A nanobody against a Spo0A C-terminal domain-containing protein

The starting design is a nanobody that sits against helices and loops of a protein from a Lachnospiraceae bacterium, annotated as containing the C-terminal domain of sporulation initiation factor Spo0A. All structures and binding outcomes here are predictions, with no affinity measurements behind them.

Starting nanobody: EVQLVESGGGVVQPGGSLRLSCVASRIPVSSVMMAWYRQTPGNQRDWLATIFTRGYTSYADSVKGRFTVSRDNAKNTVYLQMNSLRPEDTALYYCRDSNGNYWGQGTLVTVSS

Target, possibly one domain of the protein: MEKNYVSELLIKIGINPSYRGYPFLVHIIHHAASDENGPFLTSKALYQNAAAHYHVSPDSIQHSIRTILDTYWGQNNGKYFCNVTGYPNAGPLPPKEFIAVLSDYLRRNPG

A model of the two together, with the target as the first chain:
Amino acid sequence: MEKNYVSELLIKIGINPSYRGYPFLVHIIHHAASDENGPFLTSKALYQNAAAHYHVSPDSIQHSIRTILDTYWGQNNGKYFCNVTGYPNAGPLPPKEFIAVLSDYLRRNPG
Amino acid sequence: EVQLVESGGGVVQPGGSLRLSCVASRIPVSSVMMAWYRQTPGNQRDWLATIFTRGYTSYADSVKGRFTVSRDNAKNTVYLQMNSLRPEDTALYYCRDSNGNYWGQGTLVTVSS
């Protein structure tokens, strides 16, 4: 699975690629979707892997992801999320479930 | 702390069916992603199915069409309905609260003539 495909999905659902944390989110979702044991790795493991890759702290990863997602849900993007992924438009998802839903979508729709 | 208790495992013939149950305590099963995994000796746990907080379900290719995950919020219980069982489905089956990373102790399923 190509990282560009993950980035295309994020843009399609309306994630703003200008945020500092955007590459972190692409990396994390790509990792979760590519892992043989499915997209449901722990948040700690996902954040630690991204932290090692980008040479930042895991807390910086977590904060950056939270900032992107809080902004995303605050802009009422649930309709785009539902239209693209098929998951219910029932308001904000926590970061772990957001990552899991998109990783599941990518496994079912390989590029 | 969250506790998960699996039950319903047993010995069944190939082609048979079993329903596994996972009773959760101290957390509503509808508030987290609940998942089923299985493990054979010497191997890592394999993901089988997830039920998301909003009721969507997802399955590994190896079990899609044969296994169904569901839940009963009133009983705080998650189920795995396993149909068309095969000898390769023999394993220790675990449920997991994927948000909090809590695991049950497992229930053994043996598919044998």

Residues are numbered sequentially along each chain, without an antibody numbering scheme. Of the nanobody's three binding loops, CDR2 makes most of the contacts. Its Phe52 rests on the target's helical Glu97, Ala100 and Val101, while Thr53 hydrogen-bonds to Glu97 and Ser58 to Asp104. Its Arg54 and Tyr56 lie along the target loop from Gly86 to Leu93. In CDR1, Met33 touches the target's Lys96, Glu97 and Ala100. In CDR3, Arg96 bonds to the backbone of the target's Phe40, and Asn101 rests on Thr42.

Each design changes the nanobody and is compared with the running best, which it replaces only if it scores above it.

1. With tyrosine in place of Phe52 in CDR2, predicted affinity falls. The ring still lies on the target's Glu97, Ala100 and Val101, and now reaches Tyr87 as well. The added hydroxyl finds no hydrogen-bond partner, so it may be a liability on this largely nonpolar patch.

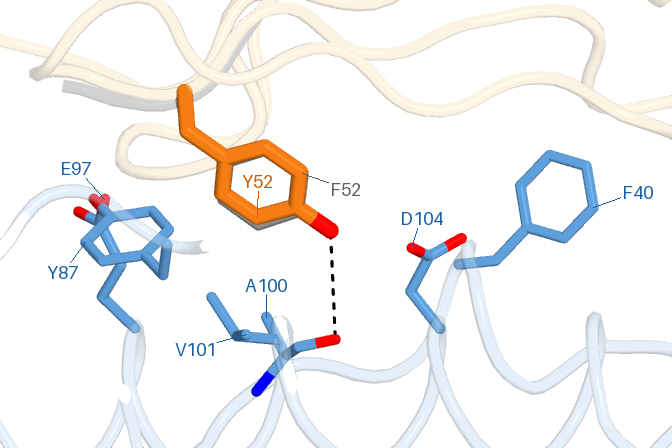
Tyrosine in place of Phe52 near the target's Tyr87, Glu97, Ala100 and Val101, with the old side chain gray, the new one orange and target residues blue. Here and below, any dashes link polar atoms that lie close in one sampled model; a bond that most other predictions lack is treated as absent in the text.

2. Alanine in place of Phe52 is strongly disfavored by the calculation, which finds no reliable pose. A methyl group cannot cover the helix surface as the ring does. Together with the tyrosine result, this suggests a need for bulk without added polarity.

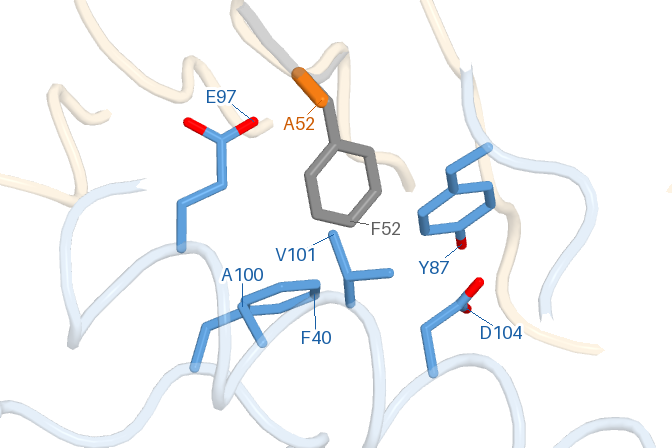
Alanine in place of Phe52, laid onto the earlier pose near the target's Glu97, Ala100 and Val101.

3. Methionine in place of Tyr56 in CDR2 is predicted to boost binding, and this design becomes the running best. Tyrosine bonds to the backbone of the target's Gly86 and lies against Gly86, Tyr87 and Pro88, whereas methionine touches only Tyr87. The shrinking contact does not explain the gain, though a flexible side chain may let CDR2 settle more comfortably.

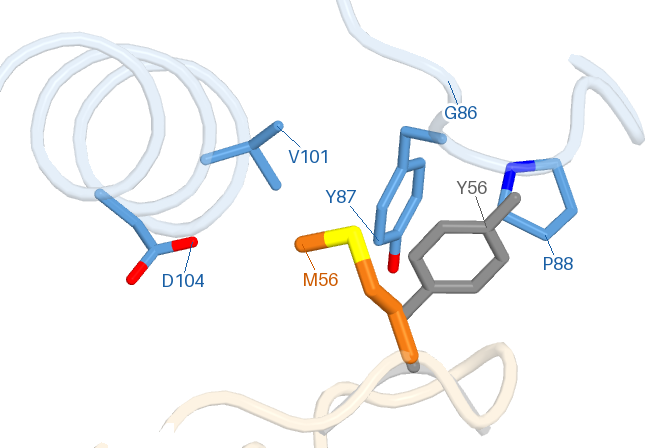
Methionine in place of Tyr56 beside the target's Gly86, Tyr87 and Pro88.

4. Asparagine in place of Ser58 in CDR2 scores far below the running best, and no placement of the nanobody is convincing. Serine hydrogen-bonds to the target's Asp104. Asparagine can also donate such a bond, but its larger amide may not fit the spacing.

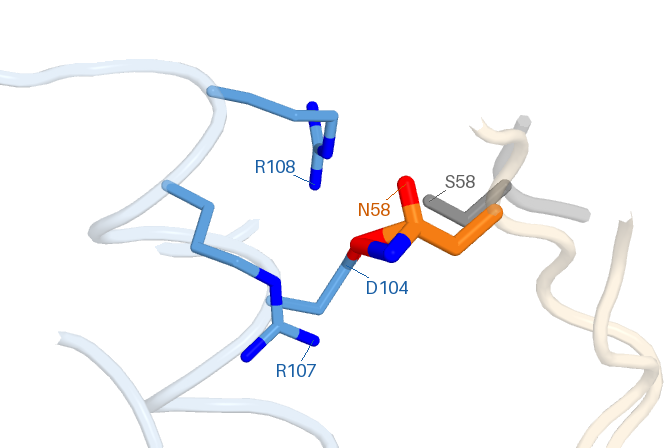
Asparagine in place of Ser58 near the target's Asp104, Arg107 and Arg108.

5. With leucine in place of Thr53 in CDR2, predicted affinity falls sharply and the pose becomes uncertain. In the running best, threonine hydrogen-bonds to the target's Tyr87 and Glu97, and its backbone also bonds to Glu97. Leucine has no hydroxyl and probably crowds this polar site.

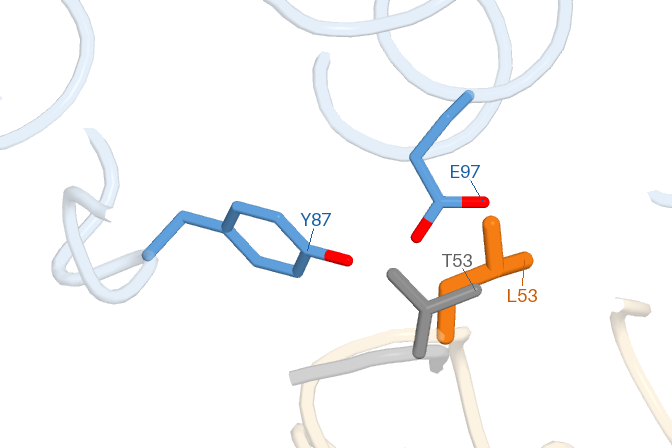
Leucine in place of Thr53 beside the target's Tyr87 and Glu97.

6. Valine in place of Ser58, together with asparagine in place of Gly100 in CDR3, is disfavored by the calculation. Valine touches the target's Asp104 but cannot hydrogen-bond to it, and position 100 has no lasting contact before or after. The nanobody's Thr53 also loses its bond to Tyr87, and Phe52 takes over from framework Tyr37 against the target's Phe40. Losing the serine hydroxyl is a plausible cost, but the two changes cannot be separated.

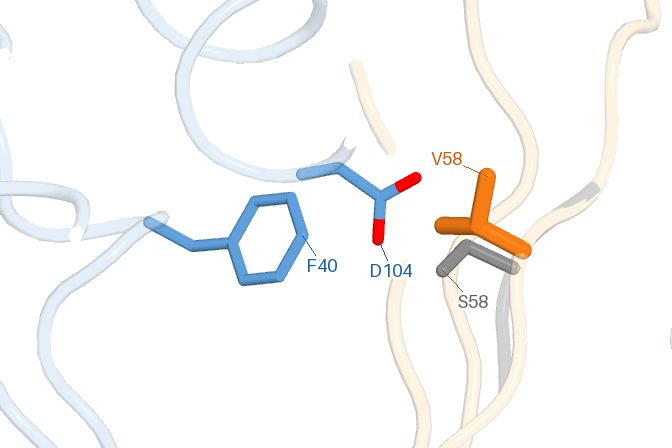
Valine in place of Ser58, with the target's Phe40 and Asp104.

7. Tyrosine in place of Met33 in CDR1, with glutamine in place of Thr53, is predicted to diminish binding greatly. The nanobody adopts a different pose, and both positions leave the target's Glu97. Tyrosine bonds to Asp70 and lies on Pro92, Leu93 and Pro94, while glutamine bonds to Arg66. The larger side chains may not fit the original site, although neither can be blamed alone.

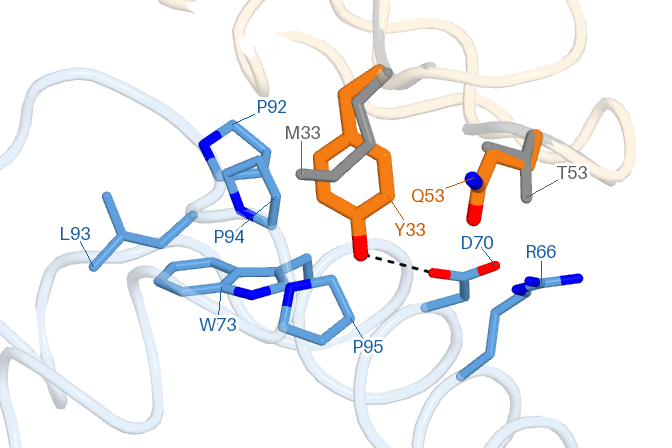
Tyrosine in place of Met33 and glutamine in place of Thr53 near the target's Arg66, Asp70 and Pro92 to Pro94, with the old nanobody laid onto the new pose.

8. Glutamine in place of Arg96 in CDR3 scores below the running best. Arginine bonds to the backbone of the target's Pro39 and Phe40 and lies against Phe40. Glutamine, probably too short, makes no lasting contact. Phe52 again replaces the nanobody's Tyr37 against Phe40, and Arg54 loses its bond to the backbone of the target's Pro92.

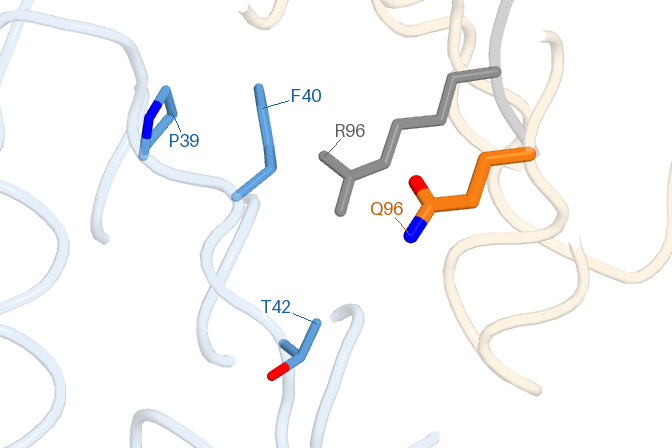
Glutamine in place of Arg96 near the target's Pro39, Phe40 and Thr42.

9. With threonine in place of Ser31 in CDR1 and aspartate in place of Asn99 in CDR3, predicted affinity rises, and both changes are carried forward. Position 31 stays out of steady contact. Asparagine only grazes the target's Lys96, but aspartate forms a salt bridge with it and a hydrogen bond to Ser43. Framework Trp47 gains a backbone bond to the target's Asn37, while Met33 leaves Lys96. The new charge pairing is an attractive explanation, though the paired changes leave the credit uncertain.

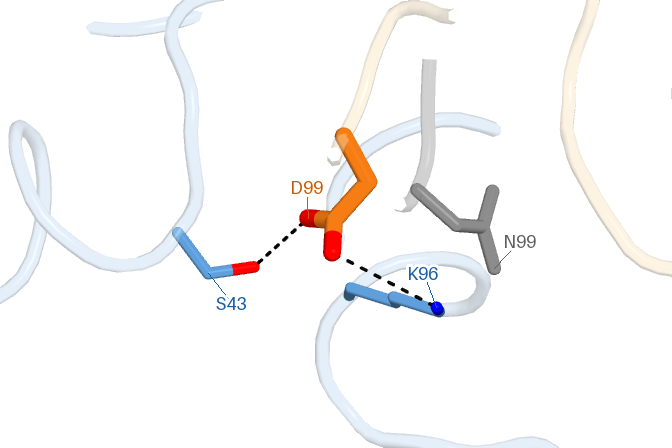
Aspartate in place of Asn99 beside the target's Ser43 and Lys96.

10. Lysine in place of Phe52, with glutamine in place of Arg96, is strongly disfavored by the calculation and yields no dependable pose. The design gives up both the ring that now covers the target's Tyr87, Ala100, Val101 and Asp104 and the arginine bonded to the backbone of Phe40. Glutamine is already unfavorable alone, and a charge on the nonpolar patch probably adds to the cost.

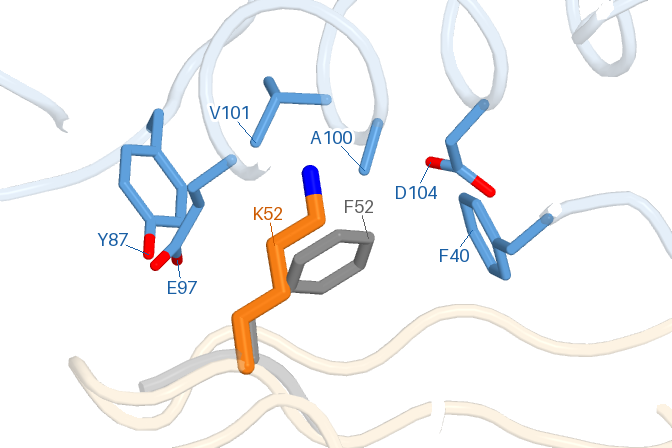
Lysine in place of Phe52, laid onto the earlier pose near the target's Tyr87, Ala100, Val101 and Asp104.

11. Isoleucine in place of Met33 is favored by the calculation and joins the running best. Methionine touches the target's Glu97 and Ala100, isoleucine touches only Glu97, and the bond from the nanobody's Trp47 to Asn37 disappears. These contacts do not account for the gain. A compact, less flexible side chain may simply be easier to accommodate.

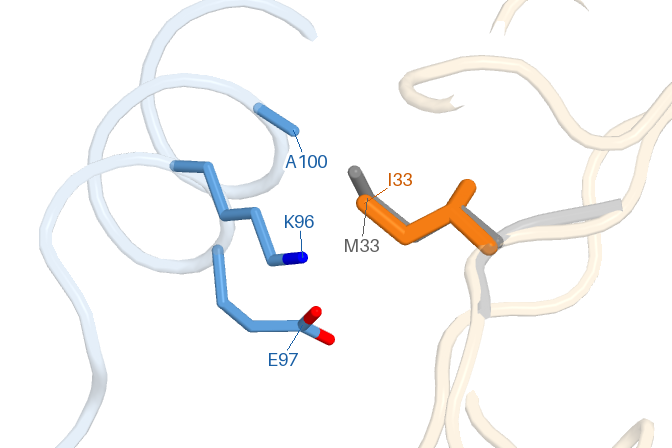
Isoleucine in place of Met33 near the target's Lys96, Glu97 and Ala100.

12. Lysine in place of Met56 leaves predicted affinity about the same, so methionine stays. Lysine keeps the contact with the target's Tyr87 and adds Gly86, perhaps because its long stem can stand in for methionine. The nanobody's Tyr59 gains a backbone hydrogen bond, and Asp61 a salt bridge, to the target's Arg108, with no evident net benefit.

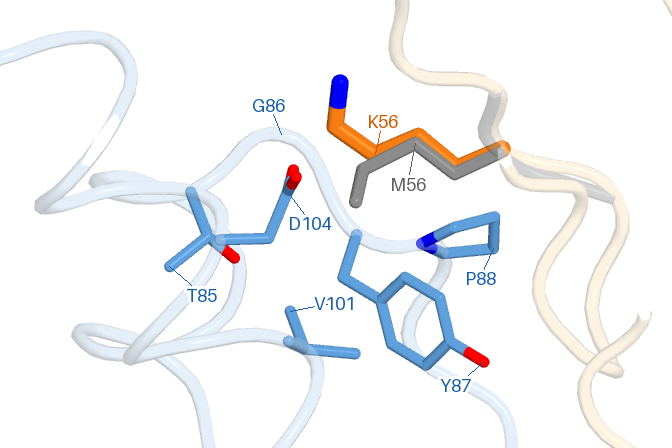
Lysine in place of Met56 beside the target's Gly86 and Tyr87.

13. Proline in place of Gly100 scores far below the running best. Neither residue holds a contact with the target, but the surroundings shift. The nanobody's Tyr37 and Arg96 lose their bonds to the backbone of the target's Pro39, and Phe40 trades framework Arg45 for the nanobody's Ile33, Ala35 and Ser98. Proline restricts backbone angles and probably distorts CDR3.

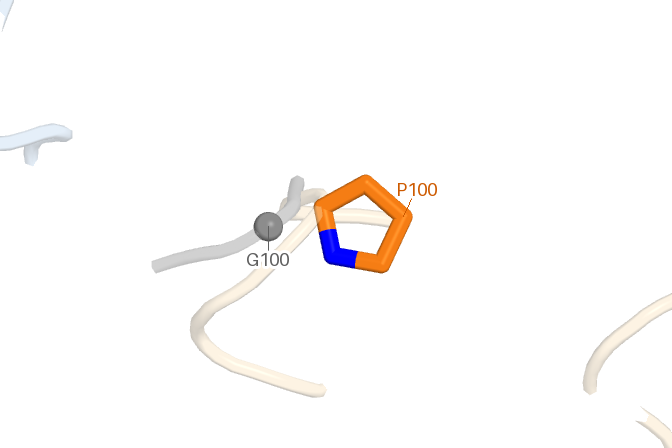
Proline in place of Gly100, with no target residue close enough to be drawn.

14. Combining lysine in place of Met56 with proline in place of Gly100 is predicted to diminish binding greatly. Lysine again touches the target's Gly86 and Tyr87, and proline just brushes Thr42. The nanobody's Trp47 reaches Arg108, but Asp99 loses its bond to the backbone of Ser43. The two single changes point to proline as the cause.

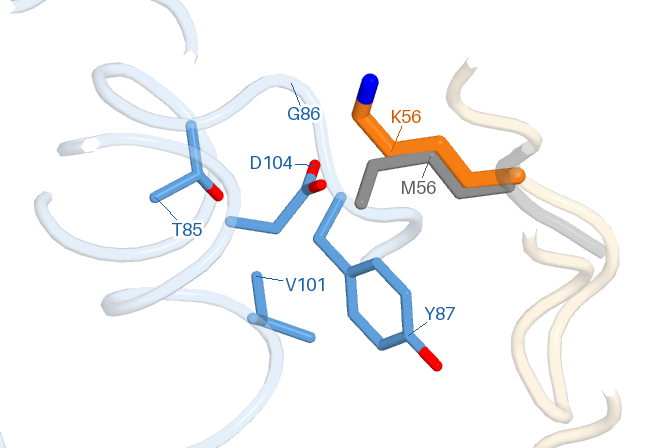
Lysine in place of Met56 near the target's Gly86, Tyr87 and Val101.

15. With glycine in place of Asn101 in CDR3, predicted affinity falls. The contact with the target's Thr42 vanishes, and glycine may also loosen the loop. The nanobody's Asp99 forms a salt bridge to Lys96 that the running best no longer shows, but this does not make up the loss.

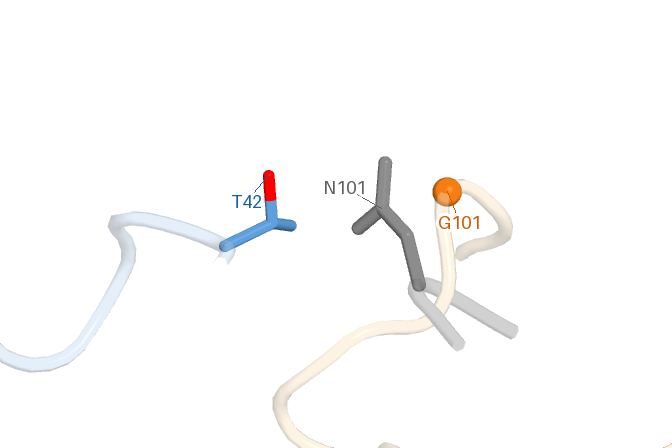
Glycine in place of Asn101 near the target's Thr42.

16. Glycine in place of Asp99 is strongly disfavored by the calculation. Aspartate bonds to both the side chain and the backbone of the target's Ser43 and lies against Lys96. Glycine keeps only a faint touch on Lys96, suggesting that the carboxylate helps anchor CDR3.

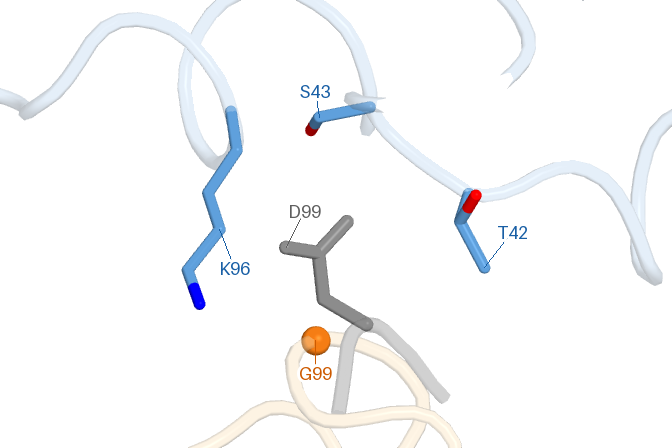
Glycine in place of Asp99 near the target's Thr42, Ser43 and Lys96.

17. Threonine in place of Pro28 in CDR1 scores about level with the running best and is not kept. Neither residue engages the target steadily, which fits the lack of effect.

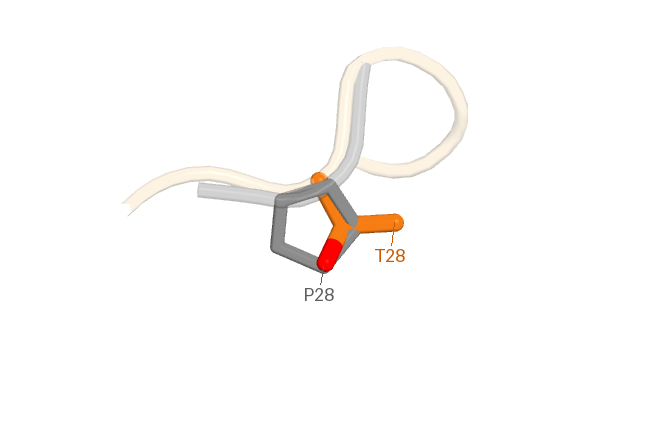
Threonine in place of Pro28, with no target residue near enough to be drawn.

18. With leucine in place of Arg96, predicted affinity falls steeply. Leucine still touches the target's Phe40, but its side chain cannot bond to the backbone there or at Pro39. The nanobody also loses the Tyr37 bond to Pro39, the Arg45 contact with Phe40 and the Asp99 bond to the backbone of Ser43. Given the glutamine result, the site seems to need both arginine's reach and its hydrogen-bond donors.

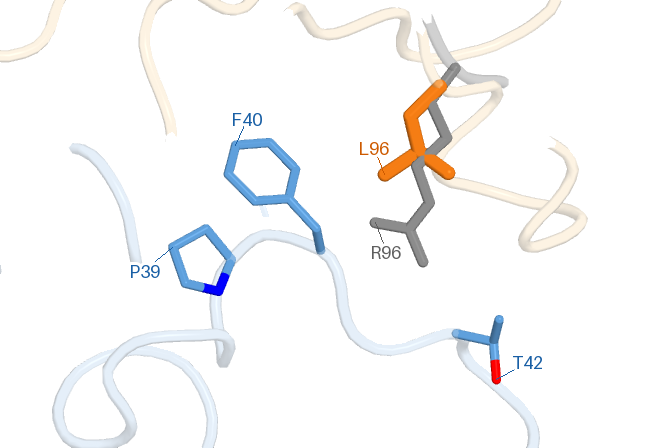
Leucine in place of Arg96 near the target's Pro39, Phe40 and Thr42.

19. Serine in place of Asp99 is predicted to diminish binding, though less severely than glycine. Its backbone hydrogen-bonds to the target's Lys96, but both bonds to Ser43 are gone. A short, neutral side chain appears to be an incomplete substitute for the carboxylate.

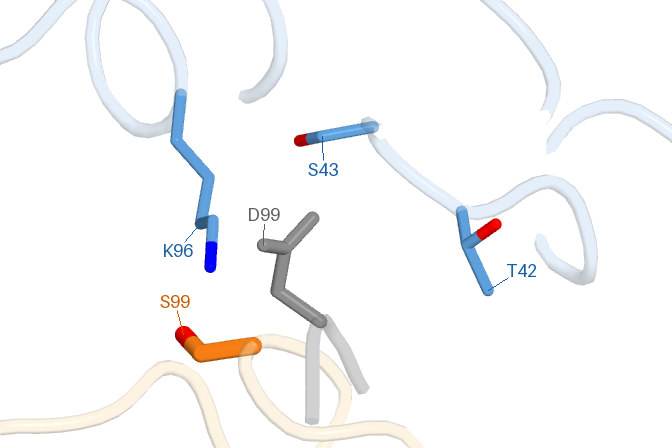
Serine in place of Asp99 near the target's Thr42, Ser43 and Lys96.

The best overall is design 11, which carries Thr31, Ile33, Met56 and Asp99. It scores far above the starting design, and its interface is predicted with confidence.

Final nanobody: EVQLVESGGGVVQPGGSLRLSCVASRIPVSTVIMAWYRQTPGNQRDWLATIFTRGMTSYADSVKGRFTVSRDNAKNTVYLQMNSLRPEDTALYYCRDSDGNYWGQGTLVTVSS

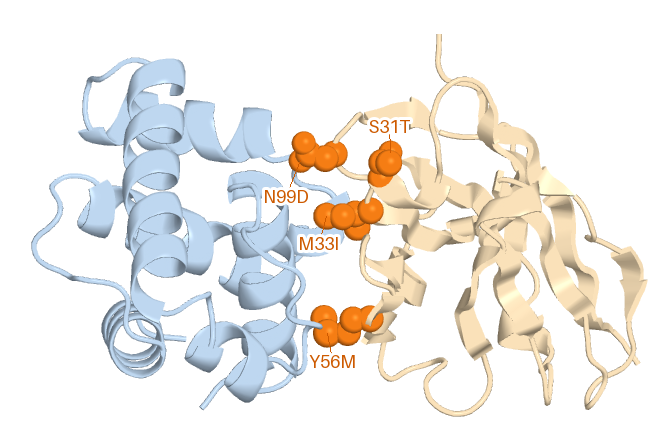
The final complex, with the target pale blue, the nanobody pale orange and the side chains that differ from the start as orange spheres.

Against this target, the predictions favor a binder that holds two patches. On the first, CDR2 supplies a nonpolar ring, Phe52, over the target's Tyr87, Ala100 and Val101. Small hydroxyl side chains flank it, Thr53 for Tyr87 and Glu97 and Ser58 for Asp104. The nanobody's Arg54, never varied, bonds along the neighboring target loop. Position 56 does well with flexible methionine or lysine, and position 33 with compact isoleucine.

On the second patch, the predictions favor arginine at the nanobody's position 96 for the backbone of the target's Pro39 and Phe40, aspartate at 99 for Ser43 and Lys96, and asparagine at 101 against Thr42. Framework Tyr37, Arg45, Trp47 and Trp103 surround the target's Pro39 and Phe40. The calculations argue against shrinking Phe52 or making it polar, enlarging Thr53 or Ser58, trimming the CDR3 side chains that reach the target, and putting proline in place of Gly100, which seems to matter for loop shape even without touching the target.